Client: A phenylalanine sits on one of this target's helices, near a stretch rich in proline. The protein is the antibiotic biosynthesis monooxygenase of Microbacterium sp. JB110, and my binder is a nanobody.

Target: MLAITTRRPSSLAGCATRRDAAMADHGTAGVLTAVVTMTVKPDREEDYLAFVTGVMETVHREEPDVLLYVMHRHPQLPHTFVWVERYASRAALEAHSGSVHMAAAFQELPQFLTAPPEILELEQSLPA

Starting nanobody: EVQLVESGGGLVQAGGSLRLSCVASGIIFERINVAWYRQPPGNERDWVATILRQYELYADSVKGRFTVSRDNAKNTLYLQMNSLEPEDTATYYCWDQNSKIWGQGTLVTVSS

Predicted starting complex, target first:
């Protein structure tokens, strides 16, 4: 069943709102999605996959506020991989980005790539 | 109306240093993904360096010699190039990933 929570107007004896849009979005407010595309050197693909498997395992083990961190092979472009990442909040994204293991990973990633990673950051606008 | 304007190119002897600037307008600079590329004479454009969020990424050929940085107050991306080699001779461009806009380029010539 679709569970879309509507907001009550805040301006009444009856408030509050309820829960205003910010409160109903607390489970989704601040949730961020990143779609990251990486184009890998053809002769380094196997090494890239081994390397990023370790990175993904570390993120899953050590970062509970990273809600999704998975890689996909692009369906048409050769040697192209797309990561879908979800973070519970901006703070979770900043903690992920500032972690020692991610800094180390990004020092090593360029050796596998033909171009810089492309990042598209999205904010969820409707509840799930 | 994204615009990127590179500057700082010139003639420099091998072993020397040069600092390039890319001034951006028409965007919120701190959220952009702007990269340095270079095009050696007669060749394709190659990626050089970029800042993605707080990560500094470098192509293997320049790692340890070049440093990318930015000044959000000035909407400017920098490329500090040290220990320059003749193979670094190229027109250097900045590229905004989101708008797909290139700057006009700035020529760097490294003499042997």

Consultant: That ring is the target's Phe106, with numbering sequential along each chain rather than by an antibody scheme. Every structure and change in binding here comes from computation, not measurement. Each round is compared with the parent sequence, the best design up to then.

Client: The first round is Thr50Phe + Tyr55Lys, in CDR2. Thr50 rests on target Pro116, while Tyr55 lies against Phe106 and hydrogen-bonds to the Ser97 backbone.

Consultant: Predicted affinity decreases. Phe50 also reaches target Pro117, but Lys55 loses the backbone bond, and binder residues 52, 54 and 57 each shed contact. The loop probably sits less well.

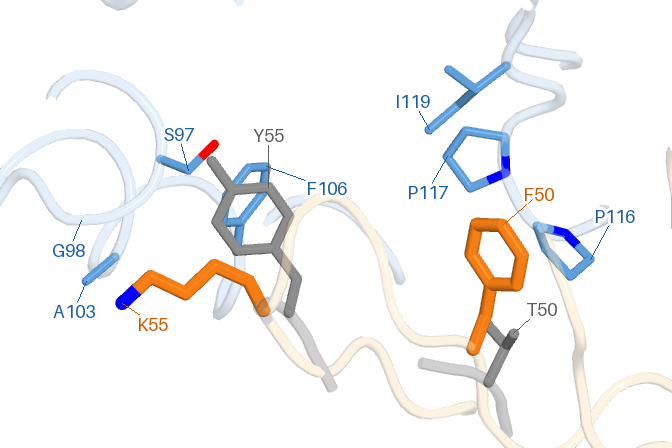
Tyr55Lys and Thr50Phe near target Phe106 and Pro116, with old side chains gray, new ones orange and target residues blue. These views use one predicted model apiece and draw its polar contacts as dashes; a bond that most other predictions lack is treated as absent in the text.

Client: What about Asn33Asp + Tyr55Glu? Asn33, in CDR1, only grazes target Ile119, and Tyr55 has its Phe106 and Ser97 contacts.

Consultant: Again predicted affinity decreases. Asp33 stays marginal. Glu55 touches target Ala103 and Phe106, but neither it nor binder Gln54 bonds to Ser97. A carboxylate cannot donate a hydrogen bond, which may contribute.

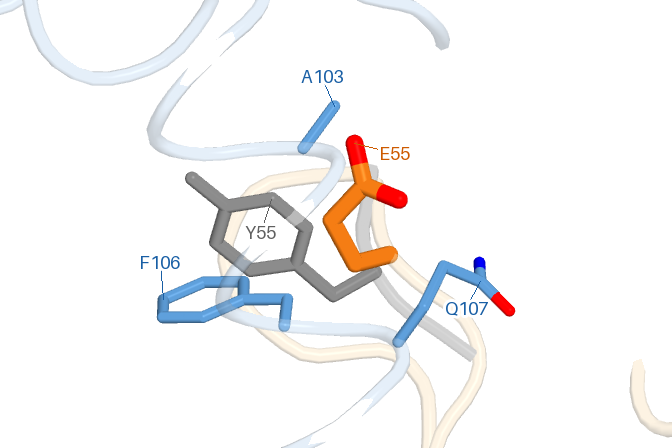
Tyr55Glu beside target Ala103 and Phe106, with the old binder laid onto the new pose.

Client: And Leu57Gly + Lys100Arg? Leu57 nestles among target Phe106, Pro110 and Pro117; Lys100, in CDR3, brushes Glu118.

Consultant: The pair decreases predicted affinity. Gly57 hardly reaches target Pro110, Arg100 finds no lasting partner, and the nanobody shifts, costing contacts at its Trp47, Leu52 and Tyr55. Leucine likely fills a hydrophobic space that glycine leaves empty.

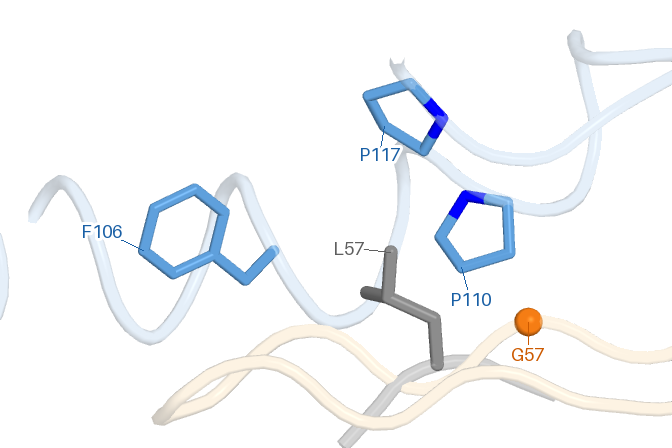
Leu57Gly among target Phe106, Pro110 and Pro117.

Client: Next is Leu52Thr + Tyr55His. Leu52 covers target Pro117 and Ile119, and Tyr55 meets Phe106 and Ser97.

Consultant: Predicted affinity decreases sharply, and the complex is too uncertain to assign contacts. Threonine may be too short and polar for that nonpolar surface, though this round cannot separate the edits.

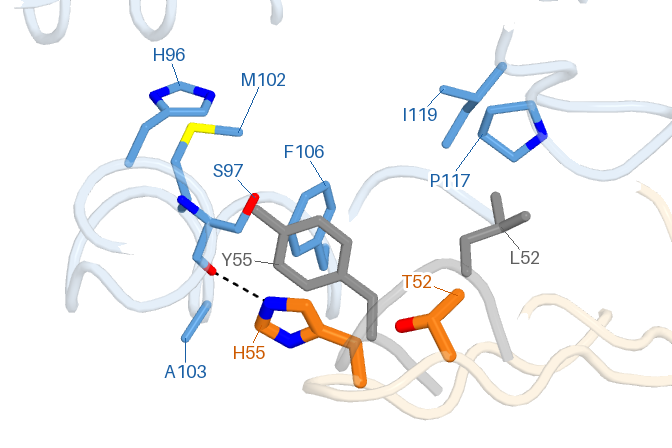
Tyr55His and Leu52Thr near target Ser97, Phe106, Pro117 and Ile119.

Client: What of Arg31Asn + Arg53Gly + Gln54Val? Arg31 is near the like charge of target Arg90, Arg53 forms a salt bridge with Glu121, and Gln54 bonds to the Ser97 backbone.

Consultant: Predicted affinity holds about level, so the parent sequence stays. Asn31 has no stable contact, and Gly53 and Val54 just skim target Ala3. Relief from repulsion may offset the lost bonds, or those bonds may be worth little.

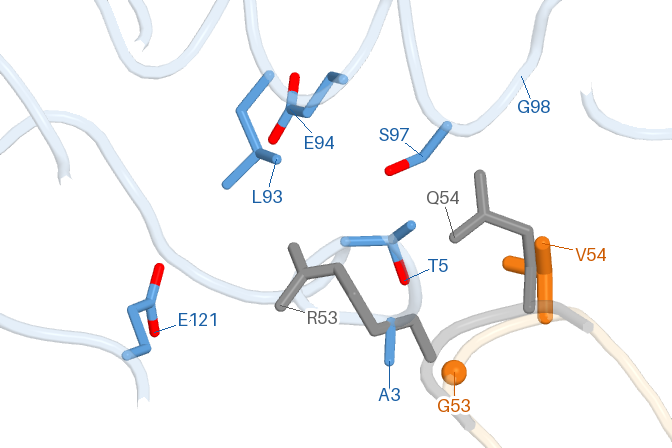
Arg53Gly and Gln54Val near target Ala3, Ser97 and Glu121.

Client: Then Gln54Val + Tyr55Arg? Both old residues bond to the target's Ser97 backbone, and Tyr55 also leans on Phe106.

Consultant: Here predicted affinity decreases. Val54 holds nothing steadily, yet Arg55 bonds to the backbone of target Ser97 and Ser99 and touches Ala103 and Phe106. The contacts don't readily explain this; a long, flexible chain may fit less well than a ring.

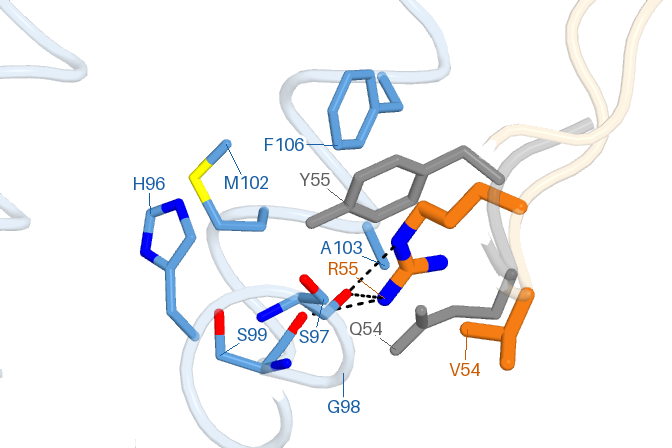
Tyr55Arg and Gln54Val near target Ser97, Ser99 and Phe106.

Client: How about Glu30Arg + Tyr55His? Glu30, in CDR1, has no regular partner, and Tyr55 still spans target Ser97 and Phe106.

Consultant: Predicted affinity increases, and both edits enter the parent sequence. His55 keeps those contacts and adds target Ala103, although binder Gln54 loses its Ser97 bond. A compact ring that donates a hydrogen bond may suit this spot. Arg30 makes no steady contact, but its charge could still contribute. The earlier large drop with His55 now points toward Leu52Thr.

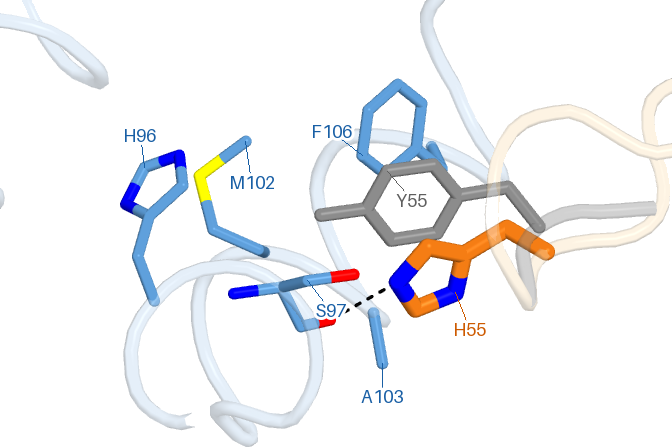
Tyr55His beside target Ser97, Ala103 and Phe106.

Client: Now Leu52Phe + Arg53Tyr. In this parent sequence, Leu52 touches target Phe106, Pro117 and Ile119, while Arg53 lies on Ile119 and forms salt bridges with Glu85 and Glu121.

Consultant: This pair increases predicted affinity and is carried forward. Phe52 keeps the same partners, and Tyr53 lies over target Leu93, Ser97 and Ile119, hydrogen-bonding to Glu121. Binder Gln54 regains its Ser97 bond, while Gln97 loses a bond to target Pro117 and Lys100 a salt bridge to Glu118. Broader nonpolar coverage by the rings plausibly outweighs those losses.

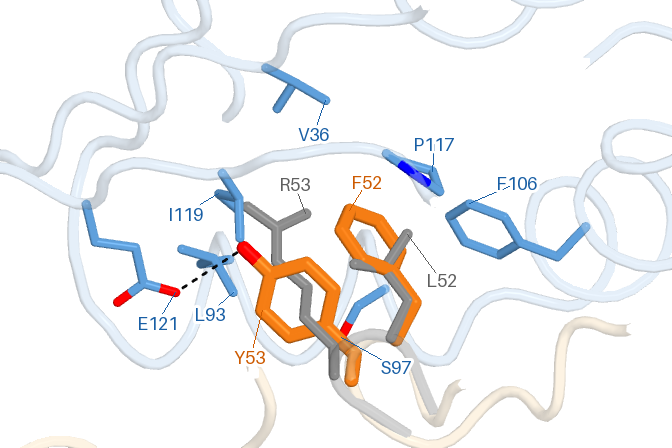
Arg53Tyr and Leu52Phe against target Leu93, Phe106, Ile119 and Glu121.

Client: What happens with Thr50Asp + Phe52Gly + Tyr53Met? Thr50 touches target Pro116, and the two rings cover the surface from Phe106 and Pro117 to Ile119 and Leu93.

Consultant: There is a large decrease in predicted affinity, with no reliable placement of the nanobody. Removing both rings and putting a charge beside proline probably undermines the hydrophobic core of the interface.

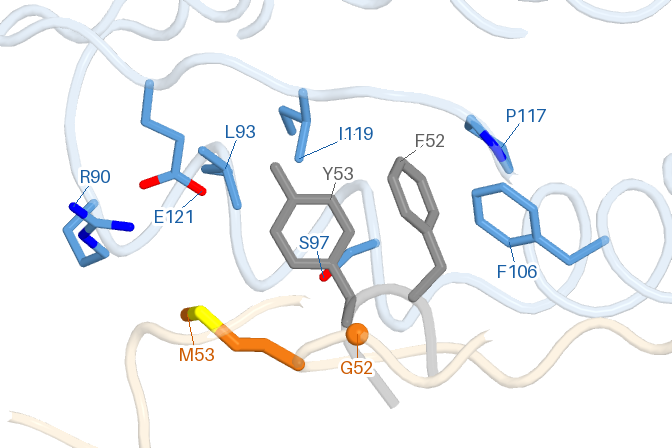
Tyr53Met and Phe52Gly near target Leu93, Phe106 and Ile119, with the variant laid onto the earlier design's pose.

Client: And Arg31Pro + Phe52Leu + Leu57Asn? Arg31 neighbours target Arg90; Phe52 and Leu57 share Phe106 and Pro117.

Consultant: Predicted affinity decreases steeply, leaving the binding mode unresolved. Leucine served at 52 earlier, so suspicion falls more on polar Asn57 in a greasy spot, or on proline distorting CDR1.

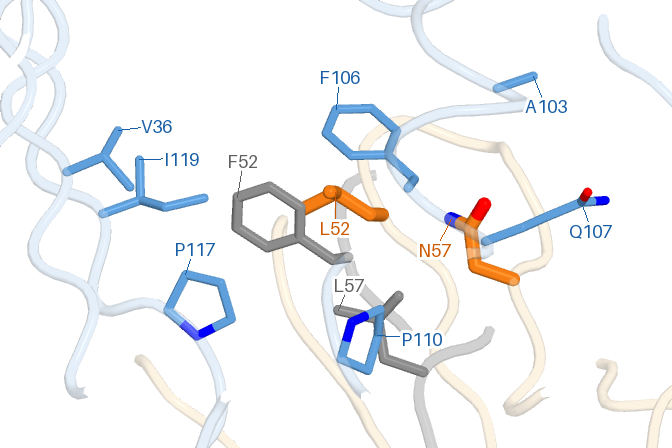
Phe52Leu and Leu57Asn near target Phe106, Pro110 and Pro117.

Client: Consider Arg31Asn + Phe52Tyr + Gln97Met. Arg31 faces target Arg90, and Phe52 meets Phe106, Pro117 and Ile119. The binder's Gln97, in CDR3, rests on target Glu118 and bonds to the Ile119 backbone.

Consultant: Predicted affinity is essentially unchanged, and nothing is kept. Asn31 is out of steady contact, Tyr52 retains the phenylalanine's partners, and Met97 touches target Glu118 without the backbone bond. Either ring seems acceptable at 52.

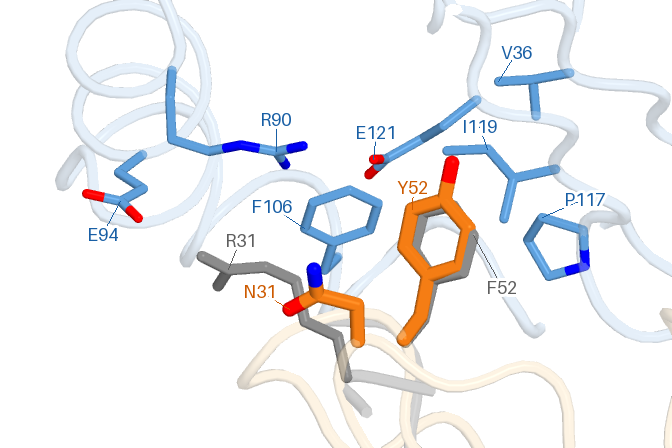
Phe52Tyr and Arg31Asn near target Arg90, Phe106 and Ile119.

Client: What about Ile32Leu + Asn98Met + Lys100Gln? Ile32 and Asn98 skim target Ile119, and Lys100 skims Glu118.

Consultant: They leave predicted affinity about where it is, and the parent sequence stands. Leu32 and Met98 remain marginal, and Gln100 has no stable partner. Binder Asn33 gains a bond to the target's Pro117 backbone and binder Trp95 meets Glu118, to no evident benefit. These edge positions appear tolerant.

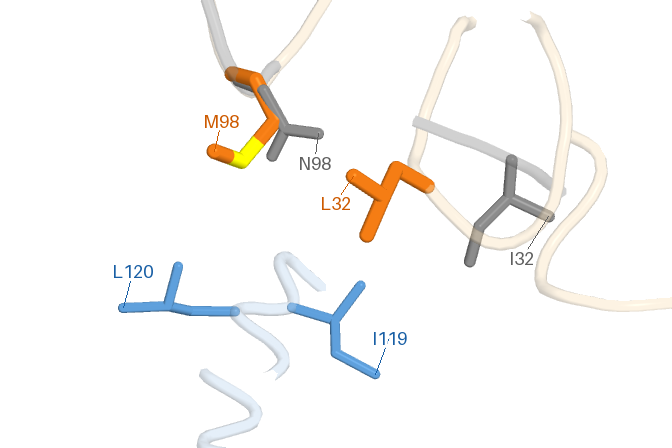
Asn98Met and Ile32Leu beside target Ile119 and Leu120.

Client: Next, His55Gln + Gln97Tyr. His55 touches target Ala103 and Phe106 and bonds to the Ser97 backbone; Gln97 touches Glu118 and bonds to the Ile119 backbone.

Consultant: Predicted affinity decreases greatly. Both new residues keep the side contacts but lose the backbone bonds. Binder Tyr53 and Gln54 lose their hydrogen bonds too, and Trp47 leaves target Ala115. Losing polar anchors on both flanks likely loosens the whole fit.

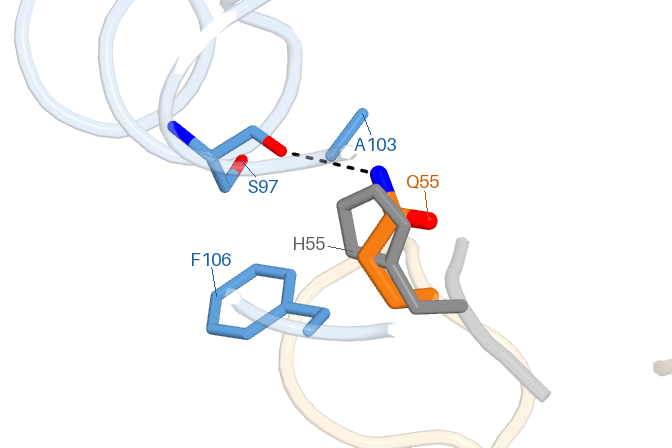
His55Gln beside target Ser97, Ala103 and Phe106.

Client: And Gln97Asp + Asn98Thr + Lys100Arg? Gln97 holds target Glu118 and Ile119, which Lys100 and Asn98 only brush.

Consultant: No real change in predicted affinity follows, so these are not retained. Asp97 keeps a bond to the target's Ile119 backbone, Thr98 loses touch, and Arg100 stays peripheral. Binder Ile32 and Asn33 gain contacts, perhaps making up for the lost one with target Glu118.

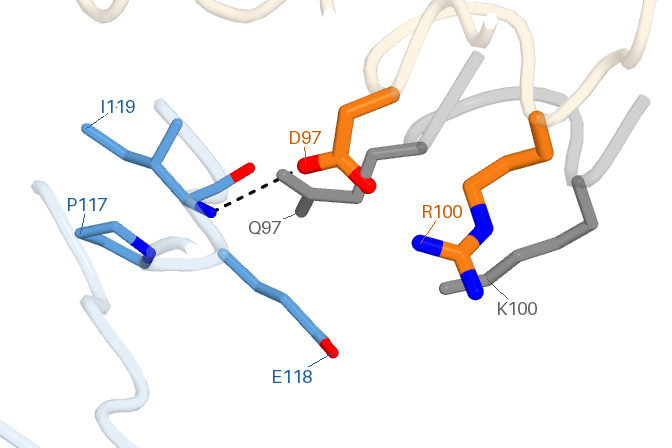
Gln97Asp and Lys100Arg near target Glu118 and Ile119.

Client: How does Phe52Lys + Tyr53Ile fare? Phe52 lies on target Phe106, Pro117 and Ile119, and Tyr53 reaches Leu93, Ser97, Ile119 and Glu121.

Consultant: Predicted affinity decreases heavily, and no trustworthy arrangement emerges. Lysine would bring charge onto a nonpolar patch, while isoleucine lacks the hydroxyl for target Glu121; either may contribute.

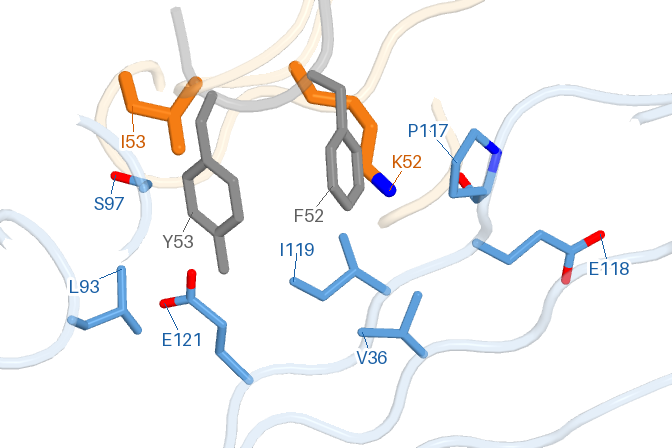
Phe52Lys and Tyr53Ile near target Pro117, Ile119 and Glu121, with the variant laid onto the earlier design's pose.

Client: What of Asn33Val + Thr50Val + Gln97Val? Asn33 grazes target Ile119, Thr50 sits on Pro116, and Gln97 touches Glu118 and bonds to Ile119.

Consultant: The result is a decrease in predicted affinity. The valines keep similar neighbours, but the backbone bond is gone, and a new salt bridge from binder Lys100 to target Glu118 doesn't compensate. Methionine loses that bond harmlessly, so the cost may lie in valine's shape or reduced polarity at 33 and 50.

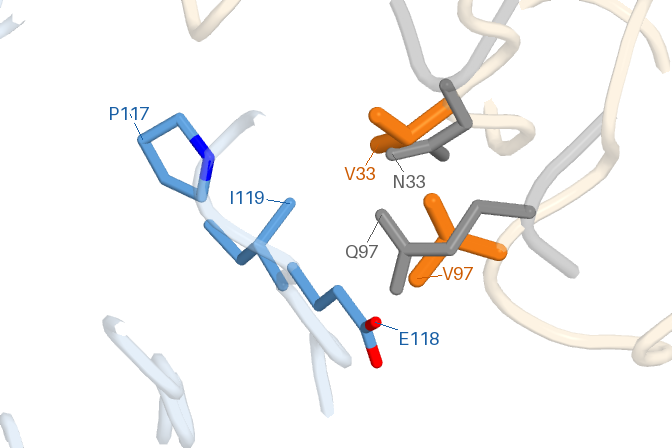
Gln97Val and Asn33Val near target Pro117, Glu118 and Ile119.

Client: Then Phe29Gly + Asn33Ser + Thr50Ser? Phe29, in CDR1, has no consistent contact, Asn33 is at the fringe of target Ile119, and Thr50 meets Pro116.

Consultant: Predicted affinity increases, and all three join the parent sequence. Gly29 remains out of contact, Ser33 brushes target Pro117, and Ser50 stays on Pro116. Binder Ile32 settles on target Ile119, and binder Arg30 forms a salt bridge with Glu121, though it also nears Arg90. Smaller residues may let CDR1 move closer, but no edit can be credited alone.

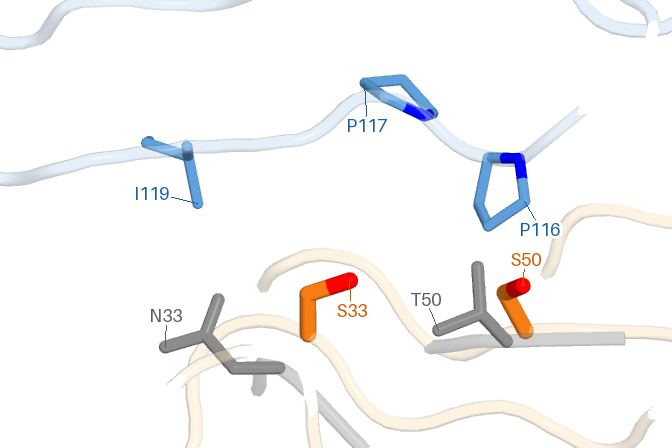
Thr50Ser and Asn33Ser beside target Pro116, Pro117 and Ile119.

Client: And Ile32Val + Leu57Phe + Tyr58Met? Ile32 touches target Ile119 and Glu121, Leu57 sits among Phe106, Pro110 and Pro117, and Tyr58 skims Pro110.

Consultant: Predicted affinity decreases by a wide margin. Val32 loses target Glu121 and Met58 has no steady partner, while Phe57 keeps leucine's contacts and adds Leu113. Those changes hardly explain so large a drop; the ring may crowd a space sized for leucine.

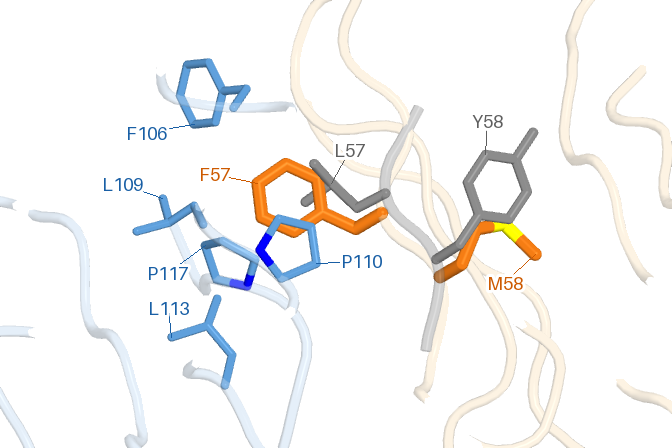
Leu57Phe and Tyr58Met near target Phe106, Pro110 and Leu113.

Client: Which design is best overall, and what does this target want?

Consultant: The best carries Phe29Gly + Glu30Arg + Asn33Ser + Thr50Ser + Leu52Phe + Arg53Tyr + Tyr55His. Its predicted affinity is far above the start's, and its interface is modelled with confidence.

Its sequence: EVQLVESGGGLVQAGGSLRLSCVASGIIGRRISVAWYRQPPGNERDWVASIFYQHELYADSVKGRFTVSRDNAKNTLYLQMNSLEPEDTATYYCWDQNSKIWGQGTLVTVSS

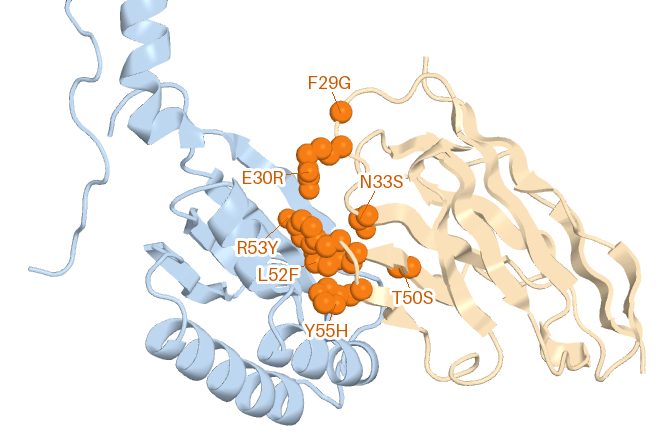
The whole final complex, with the target pale blue, the binder pale orange and side chains that differ from the start as orange spheres.

Consultant: The predictions favor a hydrophobic CDR2 core over target Phe106, Pro110, Pro117 and Ile119, with an aromatic ring at binder position 52 and leucine at 57. Framework Trp47, never varied, covers target Pro110, Ala115 and Pro116, beside a small, polar serine at binder position 50.

Around that core they favor rings that also hydrogen-bond: binder Tyr53 to target Glu121, and binder His55 to the Ser97 backbone. At the rim, binder Arg30 and Asp60 pair with target Glu121 and Lys41, and binder Ile32 lies on Ile119. Binder Gln97 bonds to the Ile119 backbone but appears replaceable by methionine or aspartate, and positions 98 and 100 look permissive.

The predictions disfavor tiny or charged residues at 52, glycine, asparagine or phenylalanine at 57, flexible or charged replacements for the ring at 55, and bulk or charge at 50. Since every edit comes in a combination, these preferences are inferred from the pattern across rounds.